# Shaping an antibody against a LuxR-type helix-turn-helix protein

The target is an HTH luxR-type domain-containing protein from Nocardioidaceae.

Target sequence: MVDSGRTPAAAGGWDPSADDVRILQLLSEGHTTDVIARRVGLSERTVRRRLRTIADEIGVDSTIEAVVYAVRARLI

The binder is an antibody Fv, starting from: VH: QVQLQQSGPRLVRPSQTLSLTCAISGDSITSLYSEWSWIRQSPSRGLEWLGRTFYFLGFFDDYAVSVKSRITVNPDTSRNQFTLQLNSVTPEDTALYYCARTSITTYLNGEYDSYWGQGTLVTVSS VL: QSALTQPASVSGSPGQSITISCTGTSSDIGGYRYVSWYQQHPDKAPKVLLYEANKRASGVSSRFSGSKSGNTASLTISGLQAEDQADYHCSSFAGDFTEVFGGGTKLTVL

Co-folded model of the target and the binder:
């Protein structure tokens, strides 16, 4: 387990694209990345890359933490 | 048909702990896209958000800075309720306390709404 | 006192439009999408009207509209009706995933 020791960005410090919001919403509903990719019209690789970028931008280490952040920030 | 029913004492002595319960019917405390909040209202301070809990693979909490050192919001899935615990109260904690559920609209089938309990006027006095 | 500043009262006549302002800072209204408006009739709990500054909650009339520019959010009520007489509160997300409210505005319909 890697803990970055990073402090997640405060609410409002991150301005996601519409695609990023849709990806996080679908992930929060328990969909797999291949299902998410089909629904948003992207490749599965692109979805995984967006999720990594999202995690880096908000300062968390996992997609679960990214979803929690999005719910806390009322983005989804 | 969502209903929030509040219960708890209406008089609390200074330095004691204020404890209120919000029972949920018509929805589950683990509902997707729902937040379970405590808000209070007084003539001098207006509405004041105290804190919330929400469920996503476990419960997470956020608390207002002004009360963070004294507050806990406790979800109870078996009873489908959540409680407010506010420690070390003073007369400035006298207020009308509300519990509330909000639904944050999602891109699919969600619609934004909110449901509030009936309110509990709590007096903190000697 | 309140983190967000609202006028204490506003008034209007039936059929008119009125606007209620809610001013904060870059640490709340200016920095976050989640700005809400609530209507509260006497002895009742607040009812959400708008969320994300300009989106109407379920069942809310199109007479209620909202906007946000910089550190100020606005609620506009067009075609005022007697039942619009109530208190109106704004709220905004703030730092560390918290929420703050304005002091409230009493609307009188004359």
């Amino acid at each position: 387990m890697v803990d970055s020791g990073r402090t997640p960005a405060a609410a409002g410090g991150w301005d996601p694209s519409a695609d990023d919001v849709r990806i996080l919403q679908l992930l929060s509903e328990g969909h797999t990345t291949d299902v998410i990719a089909r629904r948003v019209g992207l490749s599965e690789r692109t979805v995984r890359r967006r999720l990594r970028t999202i995690a880096d931008e908000i300062g968390v280490d996992s997609t679960i933490e990214a979803v929690v952040y999005a719910v806390r920030a009322r983005l989804i | 048909q969502v209903q929030l029913q509040q219960s708890g004492p209406r008089l609390v002595r200074p330095s004691q702990t204020l404890s209120l319960t919000c029972a949920i019917s018509g929805d589950s405390i683990t509902s997707l896209y729902s937040e379970w909040s405590w808000i209070r209202q007084s003539p001098s301070r207006g509405l004041e958000w105290l804190g919330r809990t929400f469920y996503f693979l476990g419960f997470f909490d956020d608390y207002a800075v002004s009360v963070k050192s004294r507050i806990t919001v406790n979800p109870d899935t078996s009873r489908n309720q959540f409680t407010l615990q506010l420690n070390s109260v003073t007369p400035e904690d006298t207020a009308l306390y509300y519990c509330a559920r909000t639904s944050i609209t999602t891109y699919l089938n969600g619609e934004y709404d909110s449901y509030w309990g009936q309110g509990t006027l709590v007096t903190v006095s000697s | 006192q309140s983190a967000l500043t609202q006028p204490a009262s506003v008034s209007g006549s039936p059929g008119q439009s009125i606007t209620i302002s809610c001013t904060g800072t870059s640490s709340d209204i200016g920095g976050y999408r989640y700005v809400s408006w609530y209507q509260q009739h006497p002895d009742k709990a607040p009812k959400v009207l708008l969320y994300e500054a300009n989106k109407r909650a379920s069942g809310v009339s199109s007479r209620f509209s909202g906007s946000k520019s910089g550190n100020t959010a606005s609620l506009t009520i067009s075609g005022l009706q007697a039942e619009d007489q109530a208190d109106y509160h704004c709220s905004s997300f703030a730092g560390d995933f918290t929420e703050v409210f304005g002091g409230g505005t009493k609307l009188t319909v004359l």

The site spans helical target residues within Q25–E29 and I64–A73, plus the loop segments A9–G12 and R74–I76. Numbering runs sequentially along each chain, not by an antibody scheme. All structures and binding outcomes here are computed predictions, not measurements. Each step compares one change with the baseline, the best design so far.

## 1. Heavy-chain R52→W

Is heavy-chain R52→W likely to harm binding? Yes, it is predicted to be harmful, so the baseline stands.

This CDR-H2 arginine hydrogen-bonds to the backbone of target R72, despite lying near the like charges of target R72 and R74. Tryptophan removes that repulsion but yields no reliable pose. The hydrogen bond may be worth its electrostatic cost.

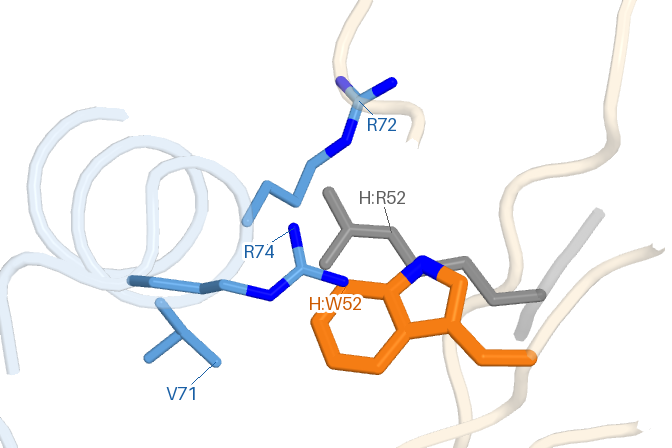
Heavy-chain R52→W, with the old side chain gray, the new one orange, and target V71, R72 and R74 blue. The close-ups each come from a single predicted structure, whose polar contacts are dashed; the text follows the consensus of the predictions, so the two can differ.

## 2. Heavy-chain F56→N

Could heavy-chain F56→N give the binder a tighter hold? No, the modelled hold is looser, and the change is dropped.

The CDR-H2 phenylalanine rests against target S28, V67 and V68. With asparagine, the binder's placement becomes uncertain. A small polar amide is probably a poor cover for two hydrophobic valines.

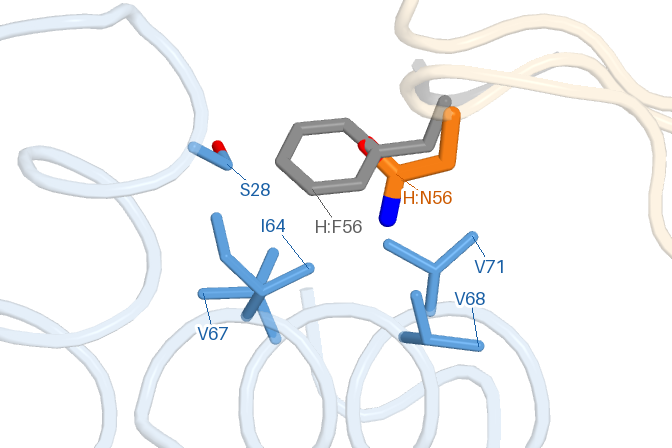
Heavy-chain F56→N, overlaid on the earlier pose, with target S28, V67 and V68.

## 3. Light-chain G95→N

Is light-chain G95→N deleterious to binding? No, it is predicted to be advantageous, and it enters the baseline.

Glycine at this CDR-L3 position has no consistent contact, whereas asparagine forms a backbone-to-backbone hydrogen bond with target A11. Since glycine has the same backbone groups, asparagine may work by steadying the loop. The gain comes even though heavy-chain Y107 loses contact with target Q25.

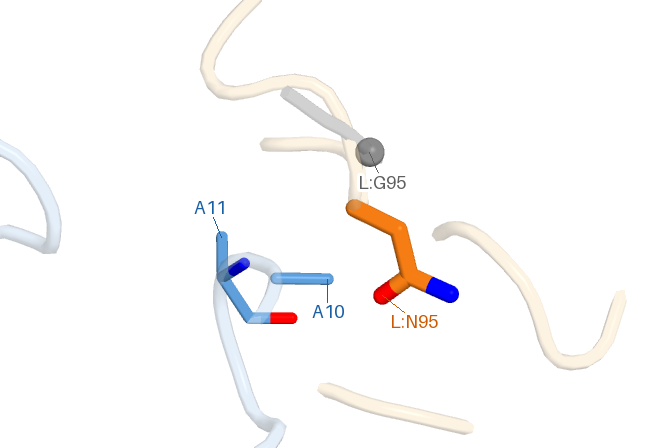
Light-chain G95→N beside target A10 and A11.

## 4. Light-chain F97→L

Is light-chain F97→L likely to hurt binding? Yes, the predicted harm is large, so phenylalanine stays.

This CDR-L3 ring bridges the target's loop, at A10 and A11, and its helix, at Y69, R72 and A73. The leucine variant cannot be placed with confidence. Hydrophobicity alone seems insufficient, perhaps because spanning both surfaces takes a broad, flat side chain.

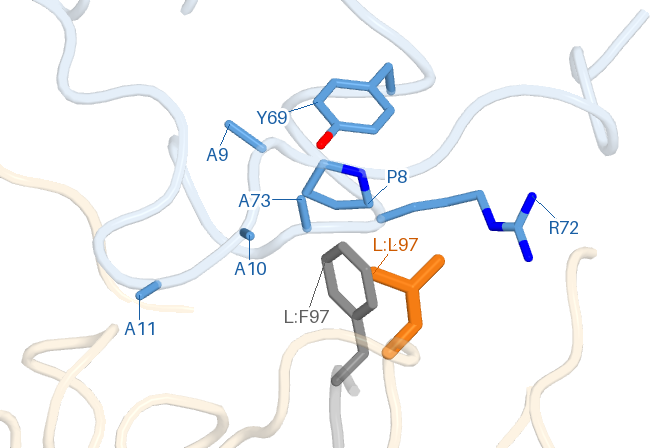
Light-chain F97→L among target A10, A11, Y69, R72 and A73.

## 5. Heavy-chain E35→A

Could heavy-chain E35→A tighten the hold? No, the computed hold is far looser, and glutamate remains.

E35, in CDR-H1, forms a salt bridge with target R74. Alanine has neither the charge nor the reach, and no dependable pose emerges. Light-chain E99 also pairs with that arginine but apparently cannot compensate.

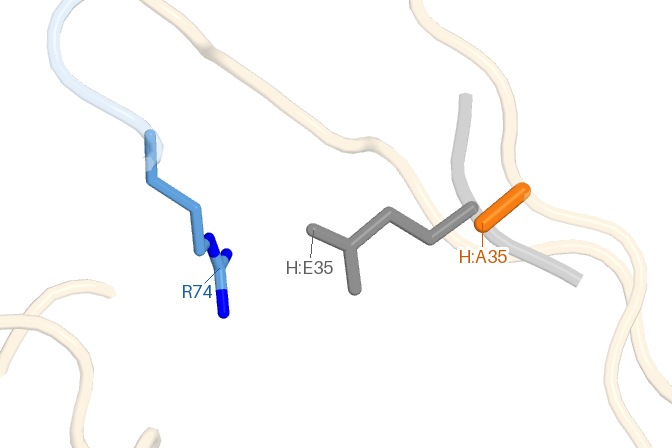
Heavy-chain E35→A with target R74.

## 6. Light-chain Y32→W

Is light-chain Y32→W deleterious? Yes, it is predicted to weaken binding and is set aside.

The CDR-L1 tyrosine lies against target A11 and G12 and hydrogen-bonds to the A11 backbone. Tryptophan touches A11 and A73 without that bond. Light-chain neighbors suffer too: F93 loses contact with target A11, N95 its hydrogen bond, and F97 its contact with target A10. The larger ring may displace the target's loop.

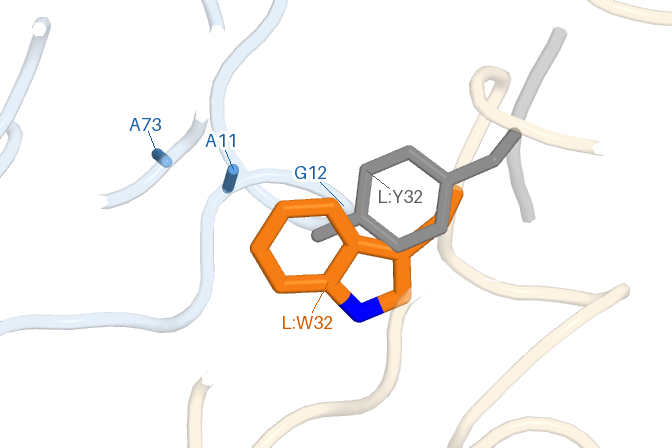
Light-chain Y32→W near target A11, G12 and A73.

## 7. Heavy-chain R52→L

Is heavy-chain R52→L likely to be harmful? Yes, severely so in the prediction, and arginine is retained.

Leucine's side chain cannot hydrogen-bond to the backbone of target R72, and the complex has no trustworthy pose. Two uncharged, hydrophobic replacements have now fared worse, suggesting that arginine's long reach and polar tip matter here.

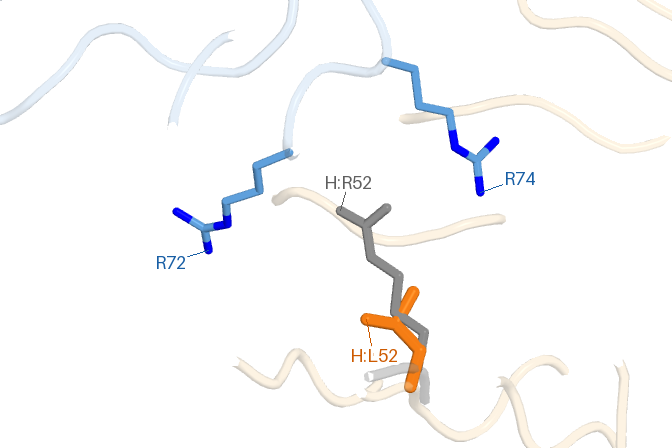
Heavy-chain R52→L, overlaid on the earlier pose, with target R72 and R74.

## 8. Light-chain N95→S

Could light-chain N95→S strengthen the grip? No, a looser grip is predicted, so asparagine stays.

Serine makes the same backbone hydrogen bond with target A11. The contacts therefore do not explain the difference, and that bond is unlikely to be asparagine's whole contribution.

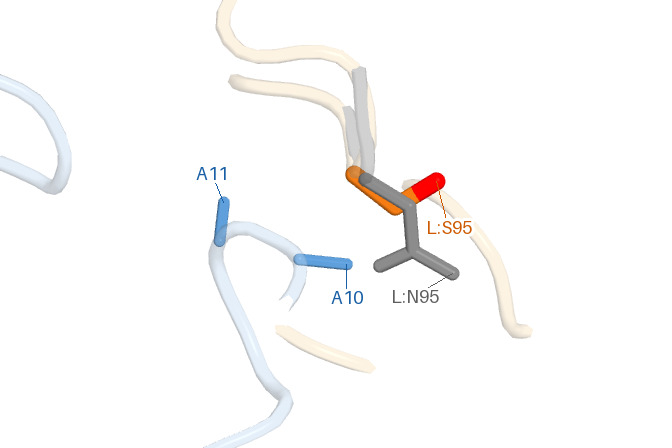
Light-chain N95→S beside target A10 and A11.

## 9. Heavy-chain D113→F

Is heavy-chain D113→F deleterious to binding? Yes, it is computed to be strongly deleterious and is discarded.

This CDR-H3 aspartate has no stable contact with the target, yet phenylalanine leaves the pose uncertain. Direct contacts offer no explanation. Aspartate may help support the loop's shape from its base.

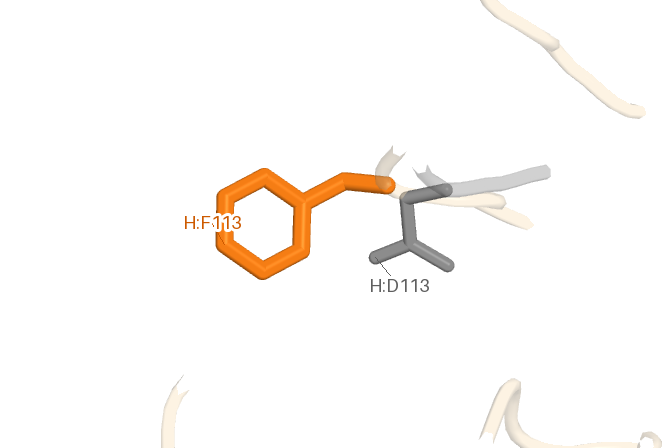
Heavy-chain D113→F, with no target residue close enough to draw.

## 10. Light-chain N95→L

Is light-chain N95→L likely to impair binding? Yes, modelled binding worsens, and the baseline is unchanged.

Leucine trades the backbone hydrogen bond for packing against target A10 and A11. Light-chain Y32 loses its bond to target A11 and its contact with G12, while light-chain F93 also parts from A11. The new packing seems a poor exchange for that network.

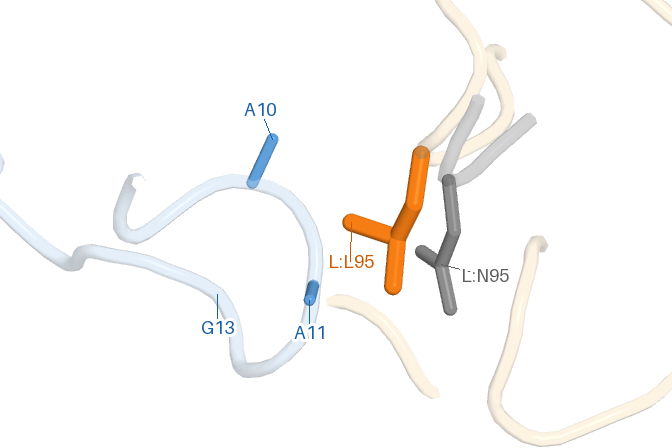
Light-chain N95→L with target A10, A11 and G13.

## 11. Heavy-chain F56→Y

Could heavy-chain F56→Y give a tighter hold? Yes, a tighter hold is predicted, and tyrosine joins the baseline.

Tyrosine keeps the contacts with target S28, V67 and V68, and heavy-chain L32 now meets S28 too. Unlike asparagine, it adds polarity while preserving the ring that probably suits the valines. No hydrogen bond from its hydroxyl to the target appears, so the benefit may lie in how the binder sits.

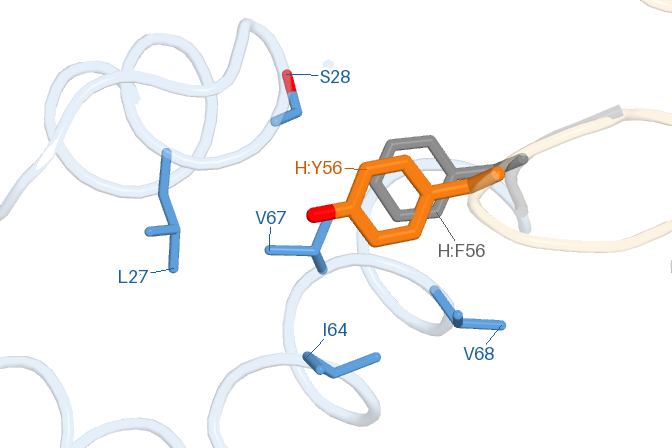
Heavy-chain F56→Y among target L27, S28, I64, V67 and V68.

## 12. Light-chain Y34→W

Is light-chain Y34→W deleterious? No, it is computed to be advantageous and is carried forward.

In the baseline, this CDR-L1 tyrosine lies against target R74 and hydrogen-bonds to its backbone. Tryptophan keeps only the packing, but light-chain Y32 gains contact with target A73 and a hydrogen bond to its backbone. These additions, and perhaps a broader aromatic face beside arginine, may outweigh the lost bond.

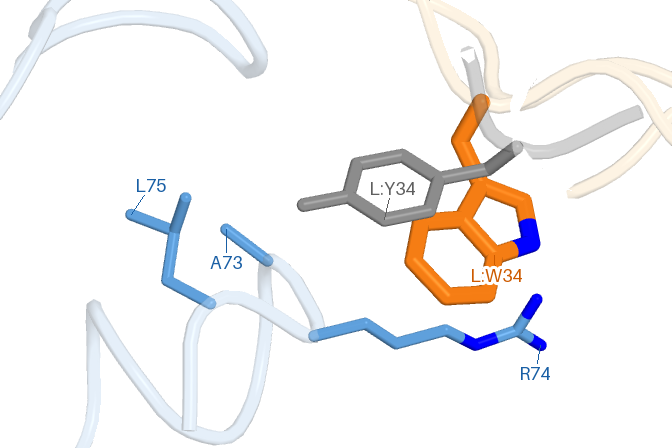
Light-chain Y34→W near target A73, R74 and L75.

## 13. Heavy-chain L32→H

Is heavy-chain L32→H likely to harm binding? Yes, a large loss is predicted, so leucine remains.

This CDR-H1 leucine nestles against target S28 and E29, whereas histidine only grazes S28. Heavy-chain Y107 picks up target V21, but light-chain Y32 loses both interactions with target A73. The more polar, rigid ring probably fits this helix surface less well.

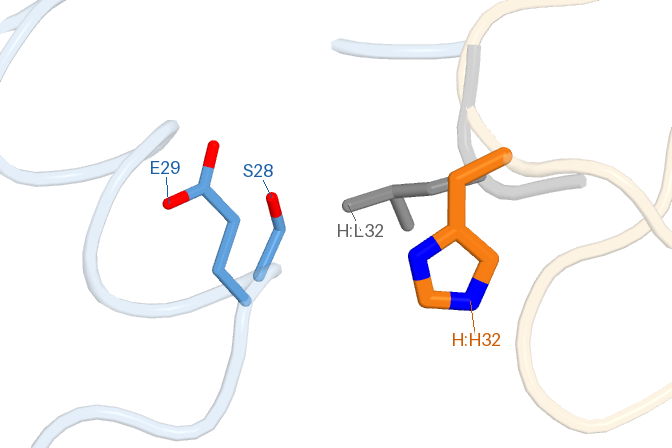
Heavy-chain L32→H beside target S28 and E29.

## 14. Heavy-chain Y112→D

Could heavy-chain Y112→D secure a firmer hold? No, the expected hold is much looser, and tyrosine stays.

The CDR-H3 tyrosine just brushes target R74. Aspartate, though opposite in charge to arginine, makes no lasting contact. Again heavy-chain Y107 gains target V21 while light-chain Y32 loses target A73. So large an effect from so faint a contact suggests that the ring supports the antibody's own loops.

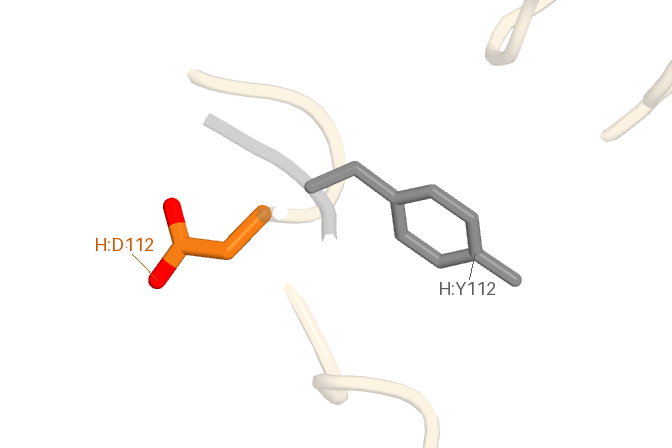
Heavy-chain Y112→D, with the old binder overlaid on the new pose and no target residue close enough to draw.

## 15. Heavy-chain F60→L

Is heavy-chain F60→L deleterious to binding? Yes, predicted binding falls sharply, and the change is rejected.

The CDR-H2 phenylalanine covers target V68, while leucine touches target M1 instead. Heavy-chain Y107 and L108 gain contacts with target V21 and Q25, respectively. However, heavy-chain Y33 loses its hydrogen bond to target E29, and light-chain Y32 lets go of target A73. Such scattered effects suggest that the ring helps seat the whole binder.

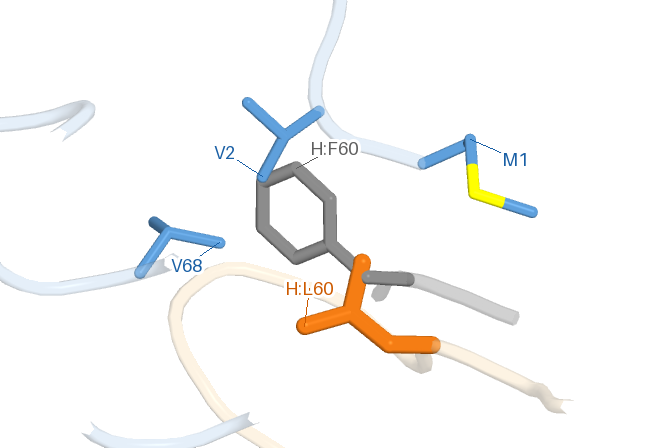
Heavy-chain F60→L with target M1, V2 and V68.

## What this target wants

The best design combines light-chain G95→N + heavy-chain F56→Y + light-chain Y34→W. It is predicted to bind far better than the starting design, with moderate confidence in the modelled interface.

Final sequence: VH: QVQLQQSGPRLVRPSQTLSLTCAISGDSITSLYSEWSWIRQSPSRGLEWLGRTFYYLGFFDDYAVSVKSRITVNPDTSRNQFTLQLNSVTPEDTALYYCARTSITTYLNGEYDSYWGQGTLVTVSS VL: QSALTQPASVSGSPGQSITISCTGTSSDIGGYRWVSWYQQHPDKAPKVLLYEANKRASGVSSRFSGSKSGNTASLTISGLQAEDQADYHCSSFANDFTEVFGGGTKLTVL

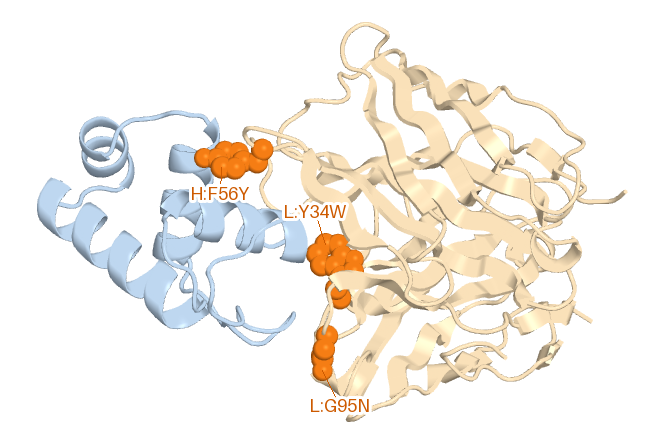
The final complex, with the target pale blue, the binder pale orange and the changed side chains as orange spheres.

The predictions favor polar partners for the target's arginines: heavy-chain E35 and light-chain E99 for R74, and heavy-chain D62 for R72, whose backbone also accepts a hydrogen bond from heavy-chain R52.

Around these, they favor aromatic rings. Heavy-chain F54, Y56 and F60 cover the patch around target V68, light-chain W34 flanks target R74, and light-chain F93 and F97 span loop and helix. Light-chain Y32 and N95 suit the target's A11 loop, while heavy-chain L32 and Y33 supply packing and hydrogen bonds at target S28 and E29.

They disfavor swapping interface rings for smaller side chains, making heavy-chain E35 or R52 nonpolar, putting histidine at heavy-chain 32, and crowding the A11 loop. They also favor keeping heavy-chain Y112 and D113, which appear to matter despite little or no contact with the target.